Nanobody variants against acyl carrier protein phosphodiesterase

The target was acyl carrier protein phosphodiesterase, an enzyme that removes the phosphopantetheine arm from acyl carrier protein. The binding site was a largely helical surface that mixed hydrophobic side chains with polar and charged ones.

Target sequence: MNFLAHLHIAHHCQSSLLGNLLGDFVKGDPTEQYPQSLVQGIRLHRWVDAYTDSHPVMKAAKSLFPSQQQRFAPIALDLFWDHCLVNTWSNWHAEPLGQFLTHAQQGIAEESTSALPERFVRVNRAMWQGEWLASYAELANIRYALSKMAQRSPRMQPLAYSAQGLEDNYTELQALFAVLYPDVLEKAKRRSL

Starting nanobody (VHH): QVQLVETGGGLVQPGGSLRLSCAASGFTSRIILMGWARQVPGKGLEWVSYIFESGRILYQDSVKGRFTISRDNAKSTVYLQMNSLKPEDTAVYYCATLERDPSGRPNKLSWGQGTQVTVSS

The predicted pose of the binder on its target:
Amino acid sequence: MNFLAHLHIAHHCQSSLLGNLLGDFVKGDPTEQYPQSLVQGIRLHRWVDAYTDSHPVMKAAKSLFPSQQQRFAPIALDLFWDHCLVNTWSNWHAEPLGQFLTHAQQGIAEESTSALPERFVRVNRAMWQGEWLASYAELANIRYALSKMAQRSPRMQPLAYSAQGLEDNYTELQALFAVLYPDVLEKAKRRSL
Amino acid sequence: QVQLVETGGGLVQPGGSLRLSCAASGFTSRIILMGWARQVPGKGLEWVSYIFESGRILYQDSVKGRFTISRDNAKSTVYLQMNSLKPEDTAVYYCATLERDPSGRPNKLSWGQGTQVTVSS
Repeated sequence: MNFLAHLHIAHHCQSSLLGNLLGDFVKGDPTEQYPQSLVQGIRLHRWVDAYTDSHPVMKAAKSLFPSQQQRFAPIALDLFWDHCLVNTWSNWHAEPLGQFLTHAQQGIAEESTSALPERFVRVNRAMWQGEWLASYAELANIRYALSKMAQRSPRMQPLAYSAQGLEDNYTELQALFAVLYPDVLEKAKRRSL
Repeated sequence: QVQLVETGGGLVQPGGSLRLSCAASGFTSRIILMGWARQVPGKGLEWVSYIFESGRILYQDSVKGRFTISRDNAKSTVYLQMNSLKPEDTAVYYCATLERDPSGRPNKLSWGQGTQVTVSS
């Protein structure tokens, strides 16, 4: 799952939005590093990614890619799930996406402390200023994001082929999101009770 | 409103066979996906098999080679042929469909009422 899905799942579970964004930026046990609400958010984020990565639907989604694209398919699919979420937003949440994002940004700013990882602070500022989450409505922006990731190192160059795999299997992958996401929401909520 | 009617459930001995049918009606646009999930006692709902509008088919690993999904587009009906049934296949089996909304985007899944399959001596 990527940033928008983690924010939406966090809201659904009444978990810390900031904590759920921190999950990719904090290594090891967070218990002694952060307030309890952020620790719980980091743990929910990690649980969501583990549950999704092992999900039978995720295996099915990867199988739609040619074998040479499957190594990087999980990275492409994480961004693609945010695209699906944006495009079907009213299926999952009553508040319009723009209002949800405004409220989420405000809530994250109010939770923020002076002790956050520098890379997180930089990425978080760029994400909100650049309106990344709303821009995922356009598949072209997903392709662009993957191309920029592919340019970061020679090992990442095959991500451009995984972007083609998204386009070639668009309808099937979109349908698989509609199967995957309600299960993830329900299990995340039950875990939090 | 989409309505889904499952038939073909029942009690069968291990190694036996059943054929499930699901007739869809009341849809207003193209169906993207039709398929089957099951509620195993004491466990959550789990995916079994889906057939896409394109004709592509997906199976859960535990049923590959034993179960065959098919559809009749003229009748808007999906079938699940279940062979070599095992006690662990005991579940309520639900038909599911995914329809496009008026804008052409996926709606939410629609579900049938379920049909009981019991595999027991």

All structures and binding outcomes came from computation, with nothing measured. Numbering runs sequentially along each chain and follows no antibody scheme.

At the start, the binder's Leu33, Phe52 and Leu98 gathered around target Ala175. CDR2 also reached target Ala60, Ser63, Leu64 and Glu172, while CDR3 met Asn87, Asn91 and Gln174. Every replacement was made in the binder, on the best design so far.

Variant 1. Swapping in Arg105Asn was predicted to make the nanobody a stronger binder. In CDR3, arginine had rested against target Asn87 and hydrogen-bonded to it. Asparagine bonded to target Gln174 instead, and binder Arg56 gained a hydrogen bond to target Asn169. Amides can both donate and accept hydrogen bonds, which may have suited the pairing with Gln174. The replacement was kept.

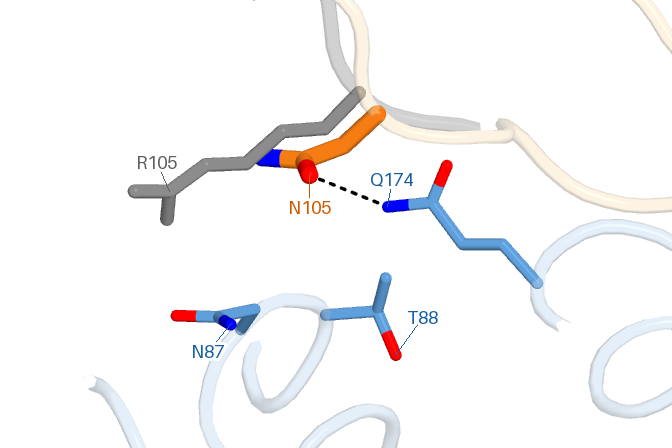
Arg105Asn with target Asn87, Thr88 and Gln174, the old side chain in gray, the new one in orange and the target residues in blue. Only one of the repeated predictions is pictured each time, with dashes for its possible hydrogen bonds; the text counts only contacts that most of the models share.

Variant 2. Predicted binding strength for Leu33Asp was far lower than for the best design so far. The CDR1 leucine had lain against target Ala175, whereas the variant could not be placed reliably on the target. Burying a carboxylate against a nonpolar patch was probably too costly. Leucine stayed.

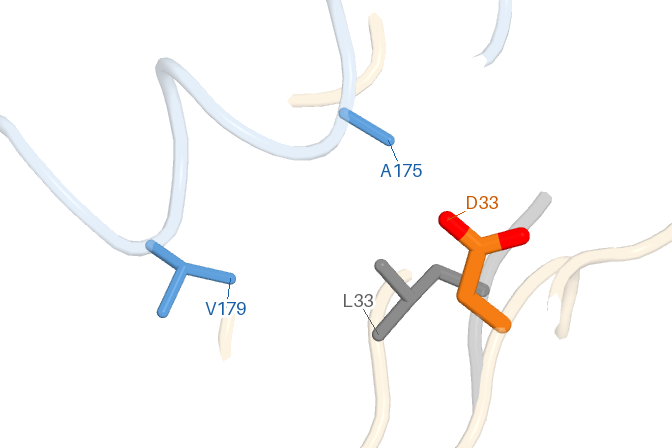
Leu33Asp with target Ala175 and Val179.

Variant 3. Once Leu109Ile was made, the binder was expected to grip more loosely. Both side chains at this CDR3 position touched target Val179, but the binder's framework Trp47 left Val179 for target Pro56 and Val57. Isoleucine branches closer to the backbone and may have disturbed the neighboring packing. Leucine was retained.

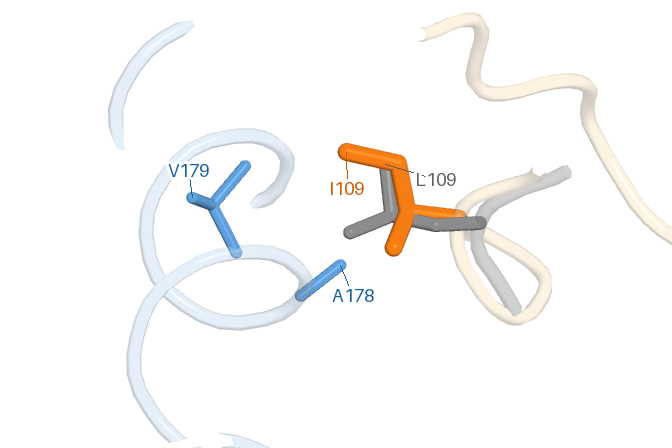
Leu109Ile with target Ala178 and Val179.

Variant 4. Arg56Tyr produced much weaker predicted binding. The CDR2 arginine had touched target Leu64 and hydrogen-bonded to Asn169, while tyrosine lay against Ala60 in a shifted pose. Binder Trp47 gained contacts, but binder Phe52, Leu98 and Asn105 lost theirs with target Glu172, Ala178 and Gln174, respectively. A rigid ring apparently could not stand in for the long, flexible arginine, which stayed.

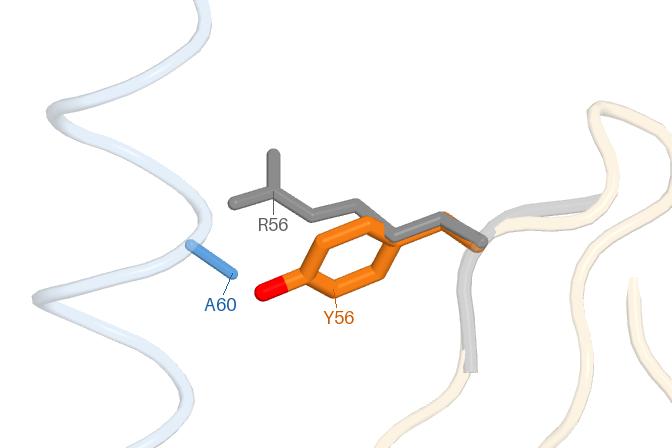
Arg56Tyr with target Ala60, the old binder laid onto the new pose.

Variant 5. What Asn105Gln did, in the prediction, was leave binding about as it was. Glutamine preserved the hydrogen bond to target Gln174, suggesting that either amide length would serve. Binder Trp47 again traded target Val179 for Pro56 and Val57, so that movement alone did not explain variant 3. Asparagine was carried forward.

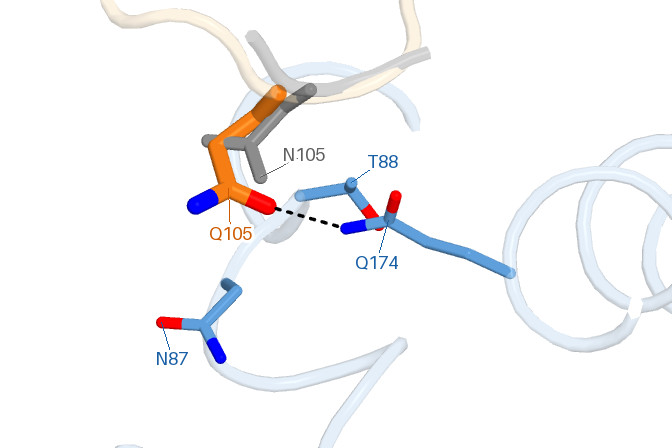
Asn105Gln with target Asn87, Thr88 and Gln174.

Variant 6. Swapping in Pro106Val was predicted to strengthen binding. Valine kept this CDR3 position against target Gln174 but gave up a backbone hydrogen bond to Asn91. The pose shifted: binder Ile32 met target Thr171 and Ala175, and binder Leu33 moved from Ala175 to Val179, while CDR2 lost some packing. Removing proline's backbone constraint may have let the loops settle better along the helix. Valine was kept.

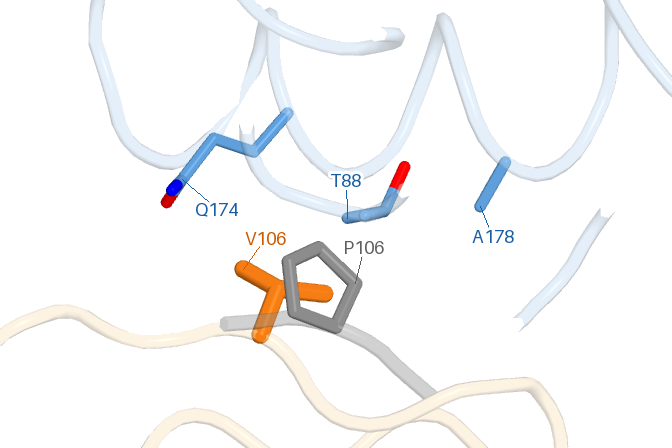
Pro106Val with target Thr88, Gln174 and Ala178.

Variant 7. Computed binding strength for Lys108Gln was lower than for the best design so far. Both residues at this CDR3 position leaned on target Asn91, and glutamine added a hydrogen bond to its backbone. Losses elsewhere perhaps outweighed that gain: binder Ile32 and Leu33 left target Ala175 and Val179, and binder Gly104 lost its bond to target Gln174. Lysine stayed.

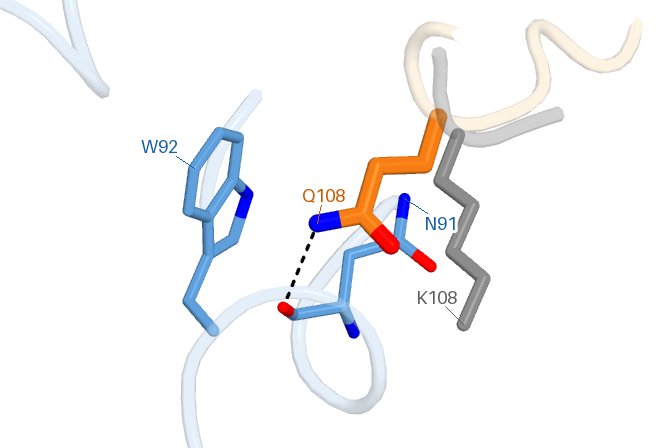
Lys108Gln with target Asn91 and Trp92.

Variant 8. Once Arg100Asn was made, the modelled grip was far looser. The CDR3 arginine had lain along target Thr171 and hydrogen-bonded to it and to Gln174. Asparagine, probably too short to reach, made no lasting contact. The backbone bonds from binder Gly42 and Lys43 to target Arg190 also disappeared. Arginine was retained.

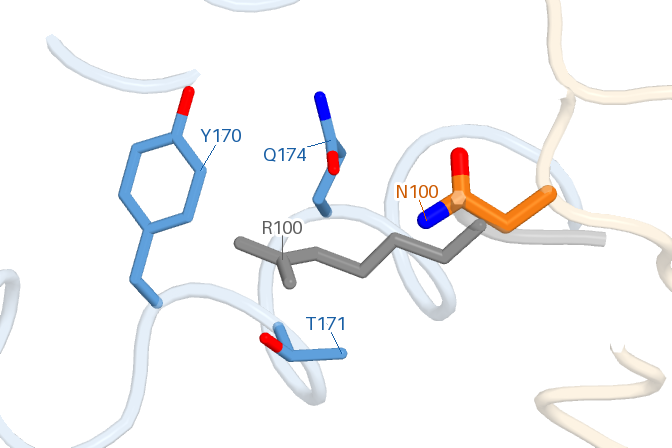
Arg100Asn with target Tyr170, Thr171 and Gln174.

Variant 9. Phe52Leu produced tighter predicted binding. In CDR2, phenylalanine had covered target Ala175 and Leu176. Leucine held both and added Glu172, while binder Leu58 reached target Val179. The smaller, more flexible hydrophobic side chain may have let CDR2 sit closer to the helix. The replacement was kept.

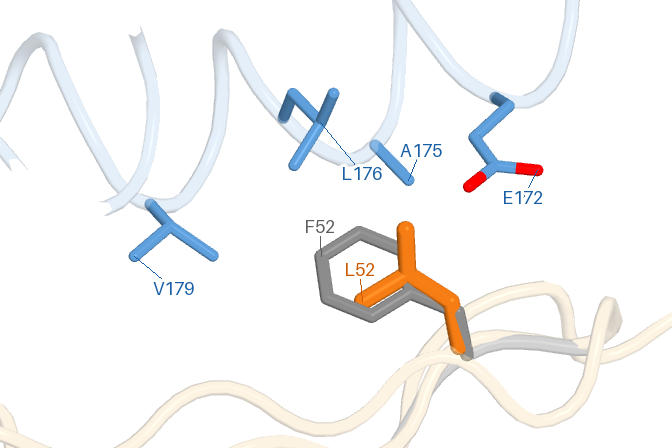
Phe52Leu with target Glu172, Ala175, Leu176 and Val179.

Variant 10. What Gly104Arg did was reduce predicted binding. The CDR3 glycine had hydrogen-bonded through its backbone to target Gln174, whereas arginine found no stable partner. Binder Arg100 lost its bond to target Thr171, and binder Val106 and Lys108 came away from target Gln174 and Asn91. Glycine may have allowed a loop shape that positioned these neighbors, and it stayed.

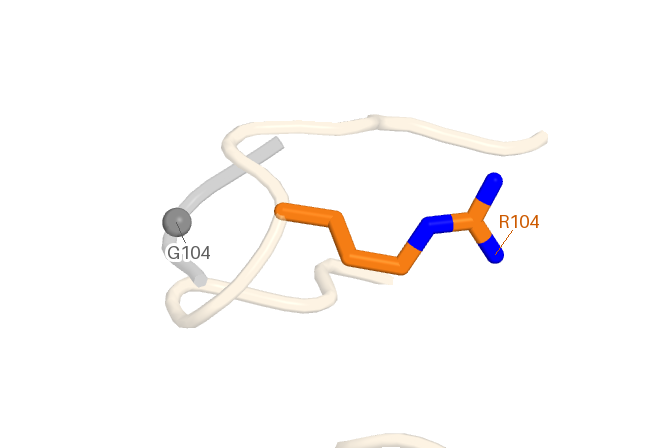
Gly104Arg, the old binder laid onto the new pose, with no target residue near enough to be drawn.

Variant 11. Swapping in Leu52Tyr was predicted to leave a far weaker binder. Leucine had fitted against target Glu172, Ala175 and Leu176, but with tyrosine no dependable binding arrangement emerged. Since phenylalanine had been accommodated here, the added hydroxyl was a likely cause, through crowding or burial without a partner. Leucine was retained.

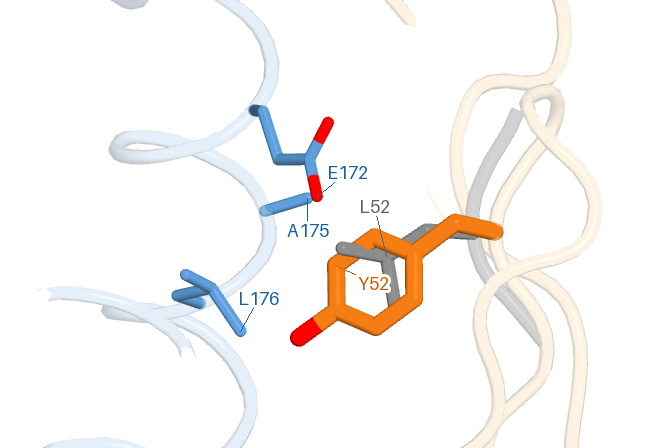
Leu52Tyr with target Glu172, Ala175 and Leu176, the variant laid onto the earlier design's pose.

Variant 12. Predicted binding strength for Leu33Phe fell far below that of the best design so far. Leucine had touched target Ala175 and Val179. Phenylalanine reached Ala178 as well, but with the binder in a different pose. The ring was probably too bulky for the earlier fit, so size appeared to matter here as well as hydrophobicity. Leucine stayed.

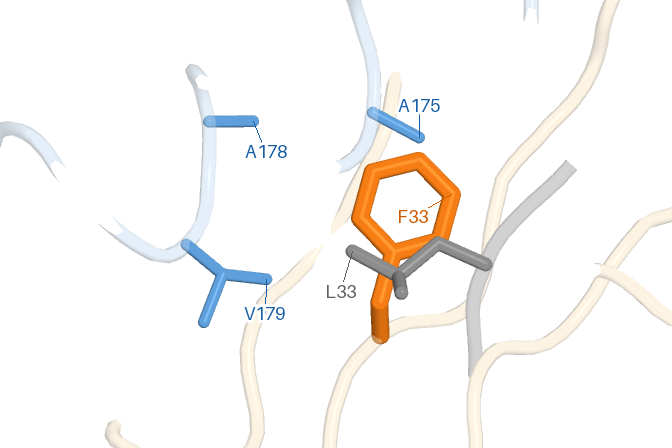
Leu33Phe with target Ala175, Ala178 and Val179.

Variant 13. Once Tyr50Met was made, the binder was expected to hold the target more loosely. Methionine preserved this CDR2 position's contact with target Val179. However, binder Trp47 lost its packing against target His55 and Pro56 and its hydrogen bond to Asp183. The tyrosine may have braced Trp47 in place, and it was retained.

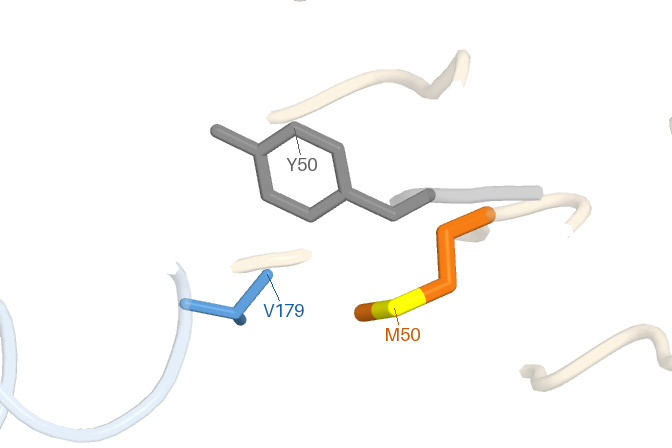
Tyr50Met with target Val179.

Variant 14. Tyr50Leu produced much weaker computed binding. Leucine also touched target Val179, and binder Trp47 lost the same interactions, although binder Leu45 gained a backbone bond to target Lys187. This supported a bracing role for tyrosine, which stayed. The contacts did not show why leucine fared worse than methionine.

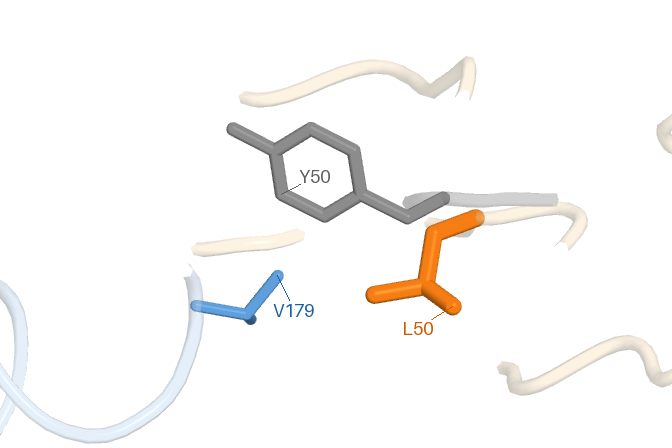
Tyr50Leu with target Val179.

Variant 15. Lys108His essentially left predicted binding as it was. Histidine rested against target Asn91 as lysine had, while binder Leu98 lost contact with target Ala175. Histidine is mostly uncharged at neutral pH, so lost charge was an unlikely explanation for the glutamine result in variant 7. Lysine was carried forward.

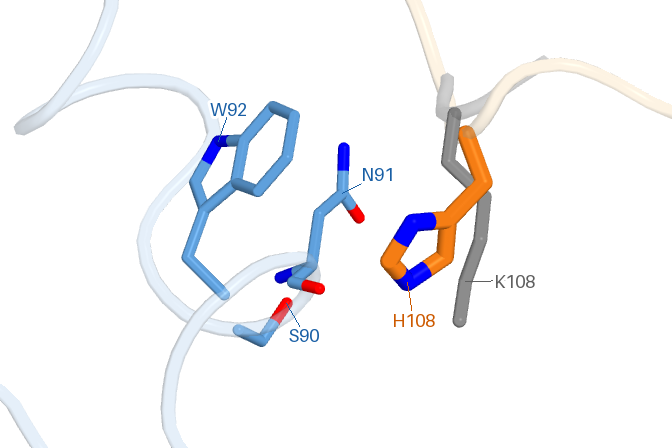
Lys108His with target Ser90, Asn91 and Trp92.

Variant 16. Swapping in Arg100Lys was predicted to leave a roughly equally good binder. Lysine kept the hydrogen bonds to target Thr171 and Gln174, suggesting that a long, positively charged donor was enough. Binder Gly104 lost its bond to Gln174 at no evident cost, so that bond alone probably did not account for variant 10. Arginine stayed.

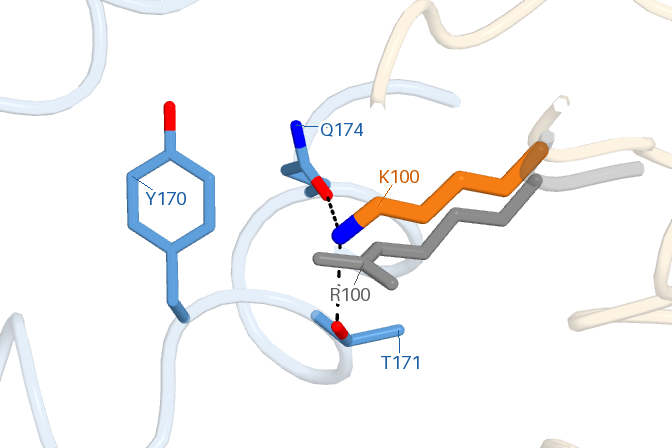
Arg100Lys with target Tyr170, Thr171 and Gln174.

The best design overall was variant 9, which combined Phe52Leu, Arg105Asn and Pro106Val. It was predicted to bind far better than the starting nanobody, and its interface was modelled with confidence.

Final sequence: QVQLVETGGGLVQPGGSLRLSCAASGFTSRIILMGWARQVPGKGLEWVSYILESGRILYQDSVKGRFTISRDNAKSTVYLQMNSLKPEDTAVYYCATLERDPSGNVNKLSWGQGTQVTVSS

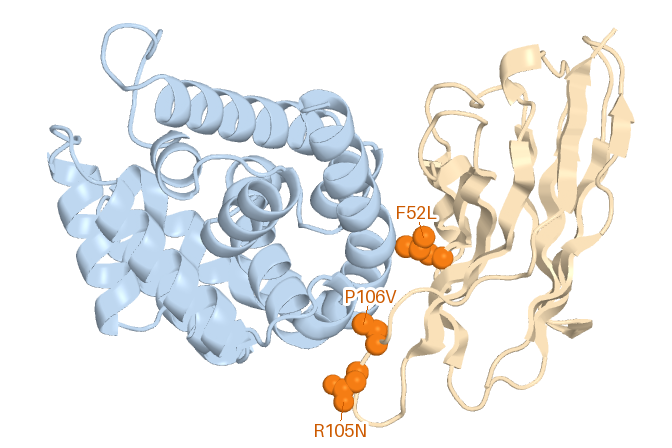
The whole final complex, with the target in pale blue, the binder in pale orange and the side chains that differ from the start as orange spheres.

The predictions favored a binder that covered target Ala175, Leu176, Ala178 and Val179 with medium-sized aliphatic side chains, here Ile32, Leu33, Leu52, Leu58 and Leu98. Beside them, tyrosine was preferred at binder position 50, apparently supporting Trp47 against target His55, Pro56 and Asp183. Polar contacts surrounded this core: binder Ser54 and Arg56 engaged target Glu172, the framework backbone met target Glu186 and Arg190, and arginine or lysine at binder position 100 reached target Thr171 and Gln174.

Elsewhere in CDR3, the predictions favored glycine at 104, an amide at 105 (although it had no direct contact in the final complex), valine at 106, lysine or histidine at 108 and leucine at 109. They argued most strongly against a negative charge or a bulky ring at 33, tyrosine at 52 or 56, leucine at 50 and a short side chain at 100.